# A nanobody against a Bacillaceae anti-sigma-factor antagonist

The starting nanobody sits against a largely helical face of its target, an anti-sigma-factor antagonist from Bacillaceae. All structures and binding outcomes here are predicted by a model, and none is measured in an assay.

Target sequence: MNGTIKPLNRGAAIRFPVKDDIRDIVDFRSAMLDRIEKGETYLTVDMSDTLVVDSAGLGILVTGYKRLQEKGGHLIIRGVRNSVKETFVQARLSDIFTFQ

Starting nanobody: QVQLQESGGGSVQPGGSLTLSCAASGYTELIDGIGWFRQAPGKENEGVAAIDLRSGSTTYADSVKGRFTISRDNAKDTVYLRMNSLKPEDTAIYYCASNFLDLFDAPFASYWGQGTQVTVSS

Backbone model:
């Protein structure tokens, strides 16, 4: 059996909100999940402009990670600032995501 | 934001039954799953049971398999934990939580309830 039945599908990076405004987080969740539903299996989240993330924002990234894991896919987080990276460390999530 | 509220705790004798409820309100579209966690005096928080609200899939800790059942109502705003054959070891504060990474290894969750006490003793 060929081990690669479906190649990884990736689109352009999706931008994470600058801060955890509830409307922005709801919109980001919808956009992220829509891409996964449409078949993307390699999703890059651009956090280069993100200044603050709280538990709600982290939870949305966890949702994306789990949905992609169901499909053998990958969540990549790009451009995270050091101060925001500390939030991932304190939540014990730094080893879960792939950071670039 | 999202709010989670537990109810249904109380005191029972060994072998008894209780059903806990977790009611969700606020931006409930953000909730993908609900899990039950418990903390006994002097112990760390541990996962008990979880349900994926999208698929209905359930997961249980080995210590409660066959005794506890997690379920949801049709509106998906309330999740239940039916606890049968209760043992003194089940005594703890029970919390529901949402958008958690893993039931067993990581304590992360976006939202936590305030907790409800379950006491199993003679």

Residues are numbered sequentially along each chain, without an antibody numbering scheme. In CDR1, Y27 and L30 rest on target I22 and V26, while D32 hydrogen-bonds to target T63 and pairs with target R29 and R67. CDR2 places D52 and R54 near target R67 and E70. In CDR3, L101 and F108 cover a mostly nonpolar patch around target V62, and S110 hydrogen-bonds to the target backbone at S55 and G59.

Each mutant is a change to the nanobody, made on and compared with the current lead, initially the starting design.

## 1. L101G

L101G in CDR3 ranks far worse, and the lead is unchanged. Leucine lies against target V62, Y65 and I96, whereas the glycine mutant cannot be placed reliably on the target. Removing the side chain probably uncovers this hydrophobic patch and may also loosen the loop.

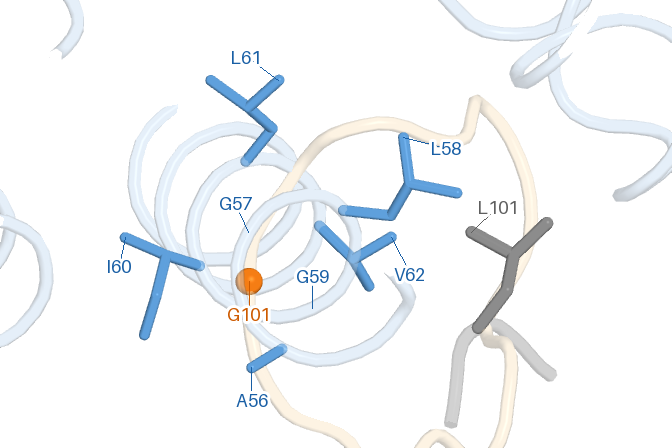
L101G overlaid on the earlier pose near target G59, L61 and V62, with the old side chain gray, the new residue orange and target residues blue. These views use one predicted model apiece and draw its polar contacts as dashes; the description keeps to bonds found in a majority of the models.

## 2. Y111F

With Y111F in CDR3, the modelled interface improves, and this mutant becomes the current lead. Tyrosine only grazes target A56, but phenylalanine packs against it. Losing the hydroxyl plausibly lets the ring settle closer to the alanine's methyl group.

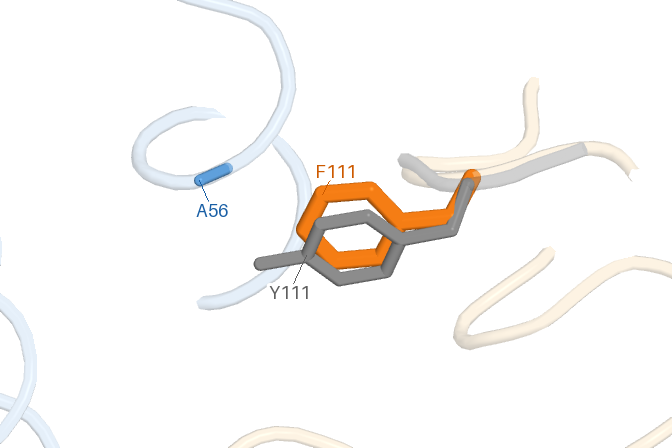
Y111F beside target A56.

## 3. F108M

F108M in CDR3 weakens predicted binding and is set aside. The ring reaches target L58, G59, V62, A91 and L93, of which methionine keeps only L93. Contacts shift elsewhere too, with nanobody D32 gaining a salt bridge to target K66 and nanobody S110 losing a hydrogen bond to target S55. A flexible chain seems a poor substitute for the broad aromatic surface.

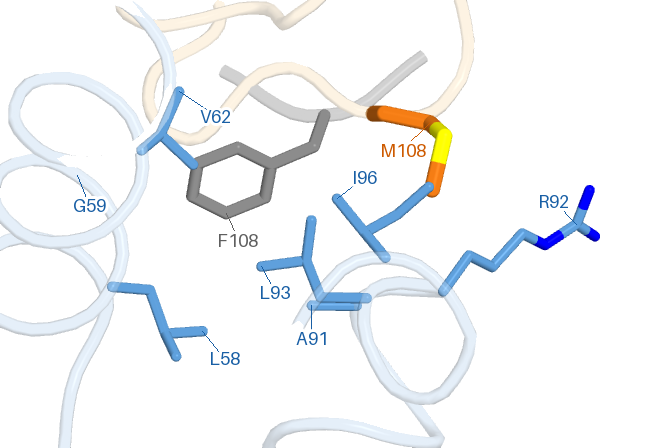
F108M among target L58, G59, V62, A91 and L93.

## 4. D32Q

The CDR1 change D32Q is predicted to be very harmful and is dropped. Aspartate rests on target T63 and hydrogen-bonds to it, while the mutant has no dependable binding geometry. Glutamine is both longer and neutral, and either difference could matter amid the target's basic residues.

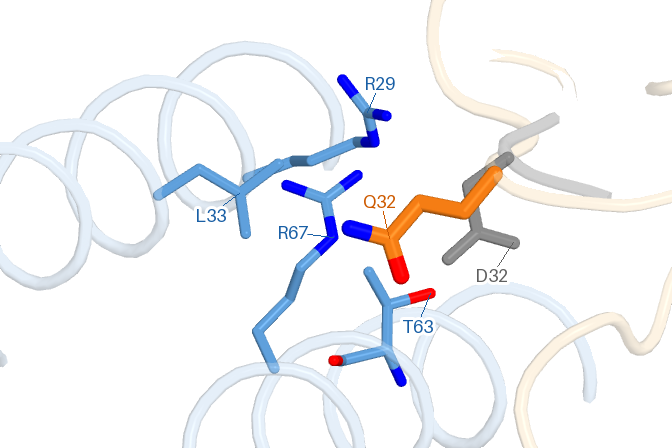
D32Q overlaid on the earlier pose, with target R29, L33, T63 and R67.

## 5. L103F

L103F in CDR3 ranks worse, so leucine stays. Neither side chain makes a persistent contact with the target, and the contacts therefore offer no explanation. An indirect effect on loop shape is possible.

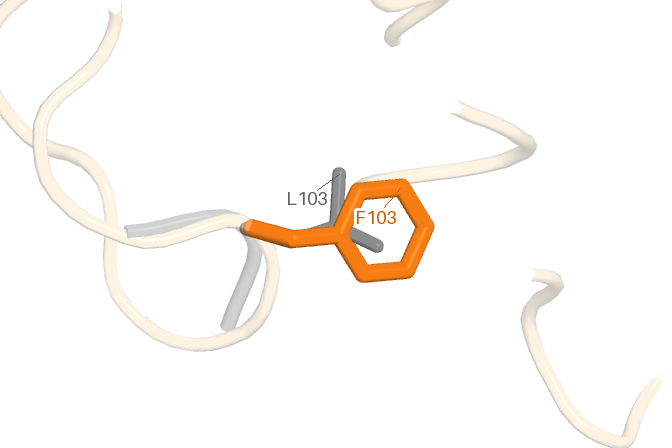
L103F, with no target residue close enough to be drawn.

## 6. L30G

Under L30G in CDR1, the modelled interface deteriorates sharply, and the change is discarded. Leucine sits against target V26, and with glycine the model finds no convincing placement for the nanobody. This modest hydrophobic contact may help hold CDR1 against the helix.

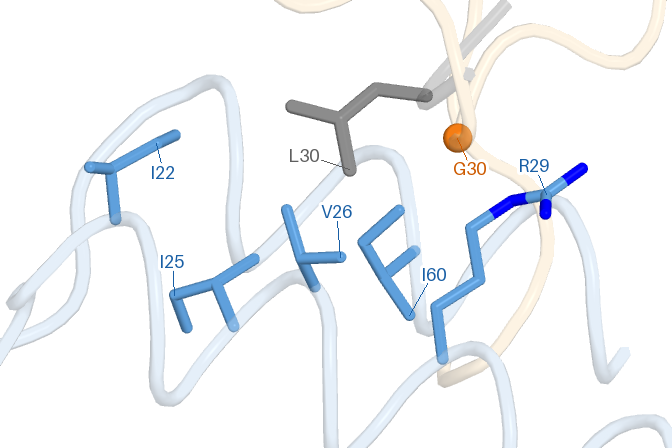
L30G overlaid on the earlier pose, near target I22, V26, R29 and I60.

## 7. D32E

Predicted binding is weaker with D32E, which is not kept. Glutamate forms salt bridges with target R29 and R67 and still touches T63, but lacks aspartate's hydrogen bond to it. Nanobody E29 also leaves target V26, and nanobody S110 loses its bond to target G59. Charge alone appears insufficient: the extra methylene may disturb the fit.

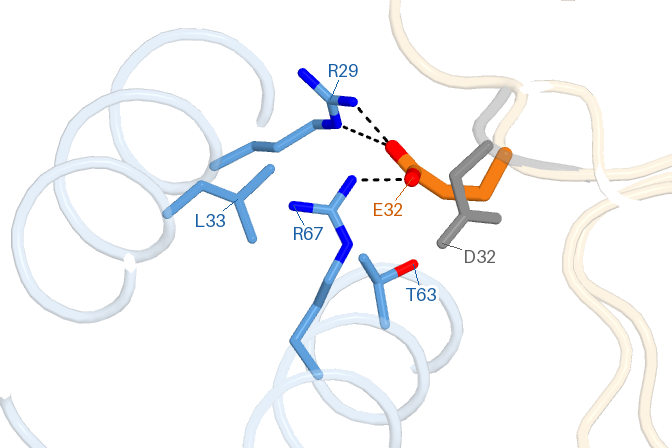
D32E with target R29, T63 and R67.

## 8. S110L

S110L in CDR3 is predicted to be harmful, and the lead stands. Serine's hydrogen bonds to target S55 and G59 give way to simple packing on G59. Although contacts appear elsewhere, nanobody F108 loses target L58, G59 and V62. The larger side chain probably displaces this neighboring ring.

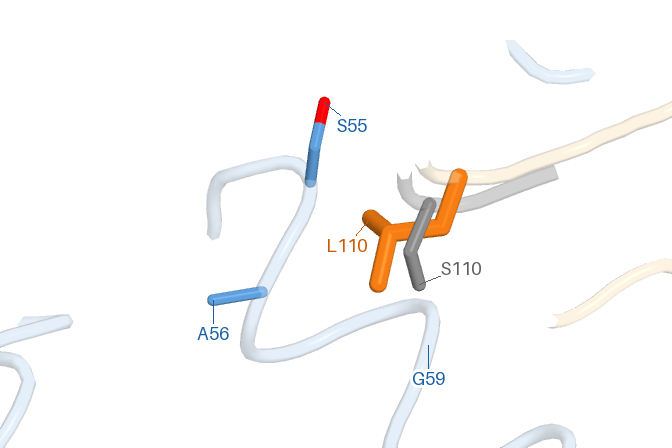
S110L beside target S55, A56 and G59.

## 9. L101I

L101I ranks about level with the current lead, which is retained. Isoleucine preserves the contacts with target V62, Y65 and I96 and adds L93, while nanobody N99 gains packing on target G59. Taken with the glycine mutant, this suggests that hydrophobic bulk matters here more than the position of the branch.

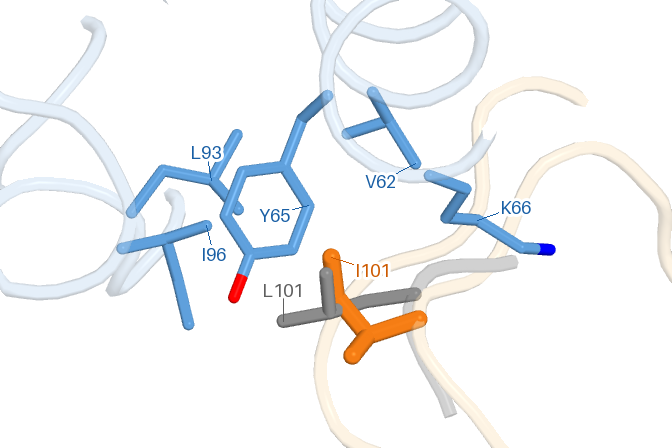
L101I against target V62, Y65, L93 and I96.

## 10. F108L

Predicted binding is much weaker with F108L, and phenylalanine stays. Leucine gives up the ring's whole patch, from target L58 to L93, and touches R92 instead. As with methionine, hydrophobicity alone seems inadequate without the ring's reach and flat shape.

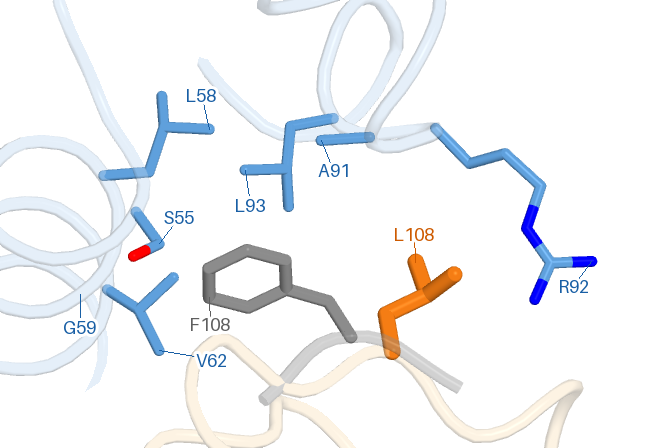
F108L with target L58, V62, A91, R92 and L93.

## 11. L30F

The modelled interface deteriorates with L30F, so it is not adopted. Phenylalanine extends beyond target V26 to I22, I25 and R29. However, nanobody E29 loses packing on target V26, nanobody D32 loses packing on target T63, and nanobody S110 loses its bond to target G59. The ring may gain its contacts by pushing other residues out of position.

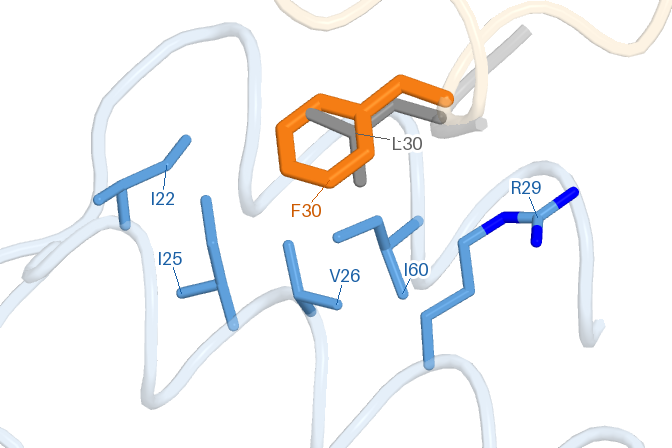
L30F against target I22, I25, V26 and R29.

## 12. N99S

N99S in CDR3 ranks far worse and is left behind. Asparagine only brushes target G59, V62 and T63 in the current lead, yet the serine mutant has no trustworthy pose. Such light contacts do not explain the loss, though the amide might support the loop's conformation.

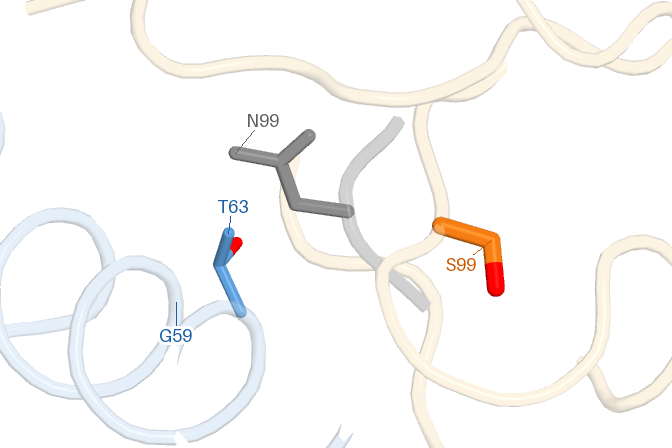
N99S near target G59 and T63.

## 13. D32L

With D32L, predicted binding weakens greatly, and the lead holds. The model no longer settles on a bound arrangement. Leucine resembles aspartate in shape but has neither its charge nor the ability to hydrogen-bond to target T63, which suggests that this site needs polar chemistry.

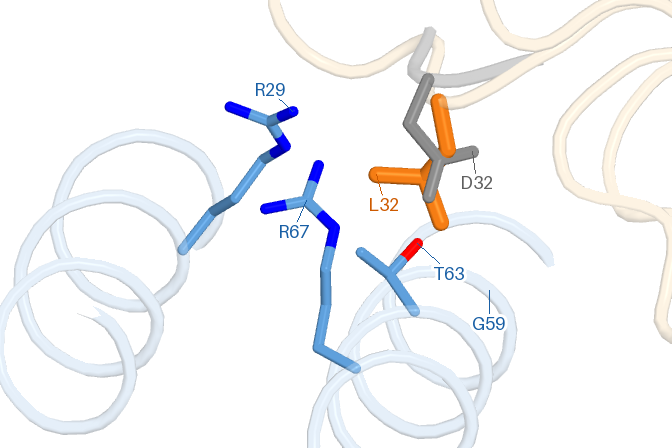
D32L overlaid on the earlier pose, with target R29, T63 and R67.

## 14. S110R

S110R is predicted to be strongly harmful and is not carried forward. Serine lies close against the target backbone at S55 and G59, while arginine yields no reliable complex. Like the leucine mutant, it points to limited room at this position.

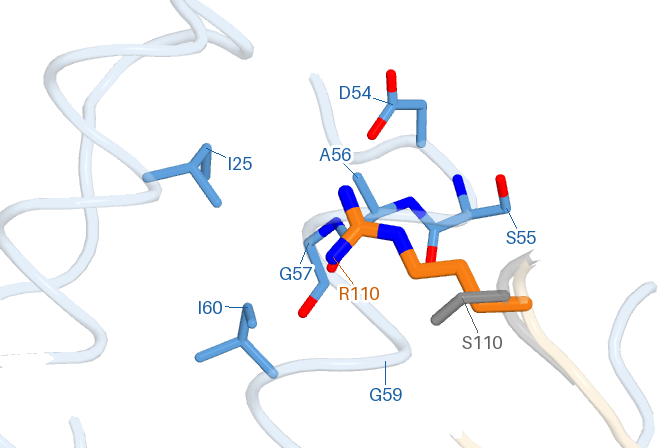
S110R overlaid on the earlier pose, near target S55, A56, G59 and I60.

## 15. R54F

R54F in CDR2 ranks better and joins Y111F in the current lead. Arginine forms a salt bridge with target E70 but also presses against the like-charged R67. Phenylalanine packs on target L33, T63 and R67, and salt bridges appear from nanobody D52 to target R67 and from nanobody D32 to target K66. Relief of repulsion and added nonpolar contact probably outweigh the lost E70 pairing.

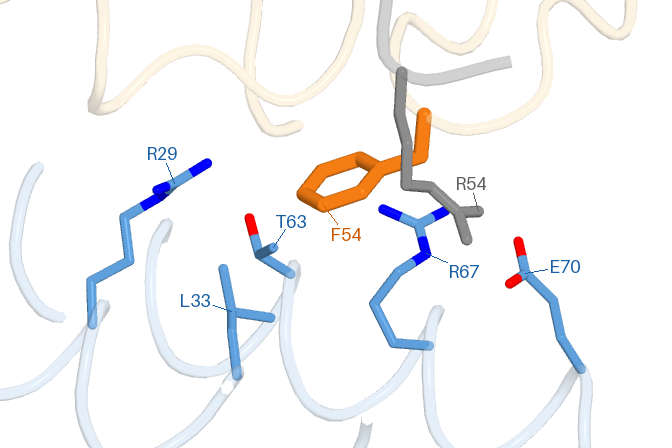
R54F among target L33, T63, R67 and E70.

## 16. Y27N

Y27N in CDR1 is predicted to be harmless but brings no gain, so tyrosine remains. Both residues touch target I22, suggesting that this contact does not require an aromatic ring.

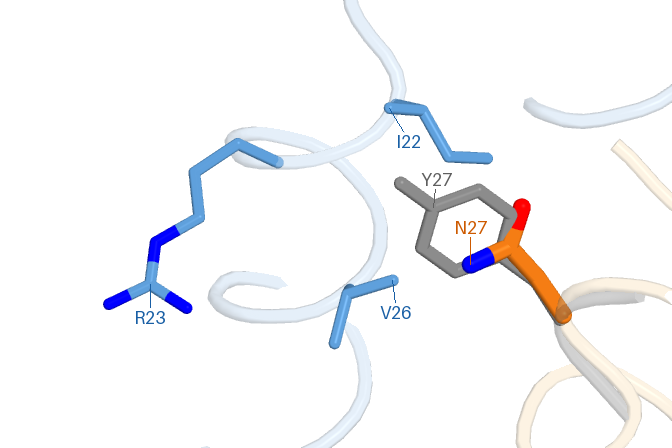
Y27N near target I22, R23 and V26.

## 17. S110A

Predicted binding is stronger with S110A, which is added to the current lead. Alanine gives up the hydroxyl's hydrogen bonds but keeps the main-chain bond to target S55. Nanobody N99 now hydrogen-bonds to the backbone of target G59, and nanobody E29 packs on target V26. Alongside leucine and arginine, this suggests that smallness matters more than the hydroxyl.

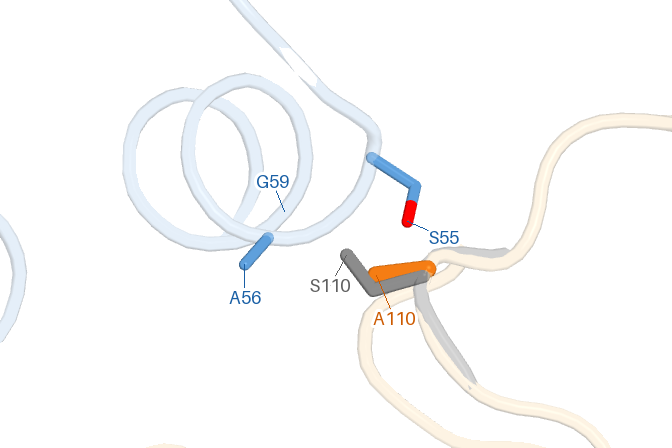
S110A beside target S55, A56 and G59.

## 18. D32F

The modelled interface deteriorates markedly with D32F, and aspartate is kept. The ring packs on target R29, L33, I60 and T63, but forfeits the T63 hydrogen bond and K66 salt bridge. Nanobody F54 also loses target L33 and T63, so the two rings may compete for space. As with the other replacements, the site appears to prefer a short acid.

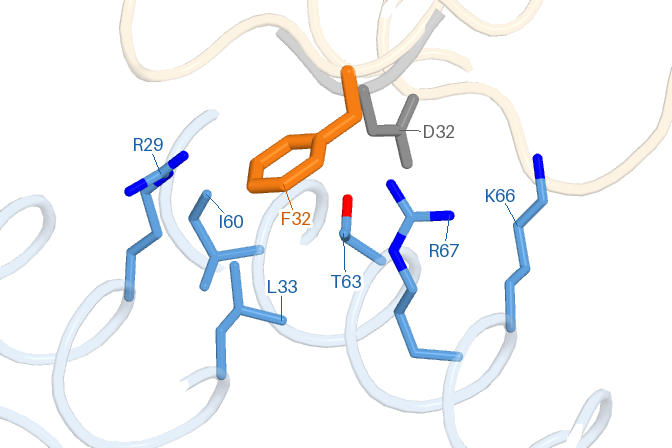
D32F among target R29, L33, I60, T63 and K66.

## 19. N99G

N99G ranks worse, leaving the current lead in place. In this lead, asparagine packs on target G59 and hydrogen-bonds to its backbone and to T63, whereas glycine merely skims G59 and V62. Together with the serine mutant, this suggests a need for the amide, although the two were tested on different leads.

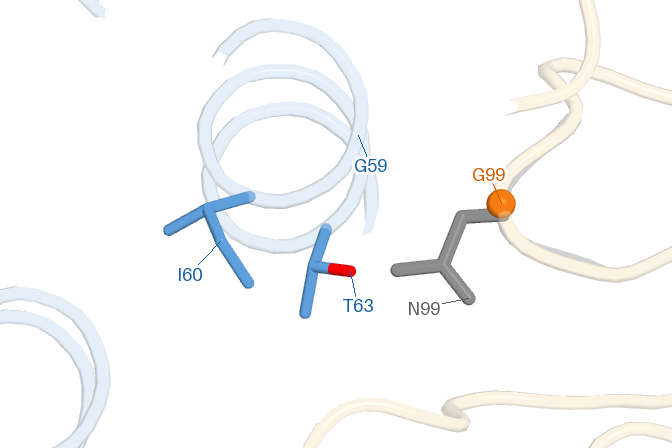
N99G near target G59, I60 and T63.

## The resulting design

The best design overall carries R54F/S110A/Y111F. It ranks far better than the start, and its interface is predicted with confidence.

Final nanobody: QVQLQESGGGSVQPGGSLTLSCAASGYTELIDGIGWFRQAPGKENEGVAAIDLFSGSTTYADSVKGRFTISRDNAKDTVYLRMNSLKPEDTAIYYCASNFLDLFDAPFAAFWGQGTQVTVSS

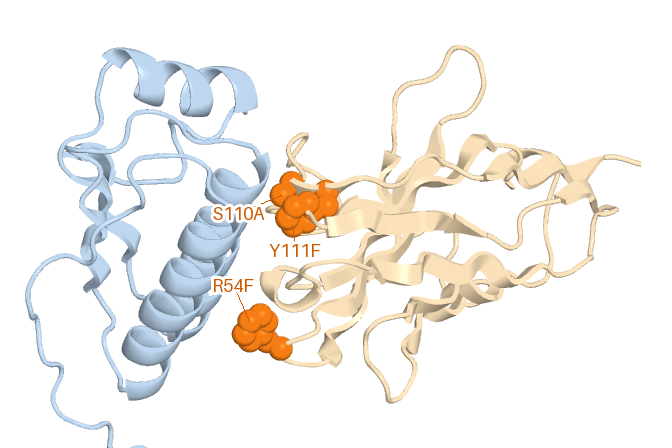
The whole final complex, with the target pale blue, the nanobody pale orange and side chains that differ from the start as orange spheres.

## What this target wants from a binder

The predictions favor close hydrophobic coverage around target V62, with phenylalanine at nanobody position 108 and leucine or isoleucine at 101. Leucine is preferred at nanobody 30, against target V26. Phenylalanine suits nanobody 111, over target A56, and nanobody 54, beside target L33 and R67.

The favored polar residues are nanobody D32, engaging target T63 and K66, and nanobody N99, engaging target G59 and T63. Nanobody position 110 should stay small, with alanine the best tested, while 27 tolerates asparagine as well as tyrosine.

The predictions argue against glycine at nanobody 30, 99 or 101, bulk at 110, aliphatic replacements at 108, and longer or neutral side chains at 32. They also disfavor phenylalanine at nanobody 30 or 103, and arginine at 54, next to target R67. Added contacts are not enough when they come at the expense of a neighbor's fit.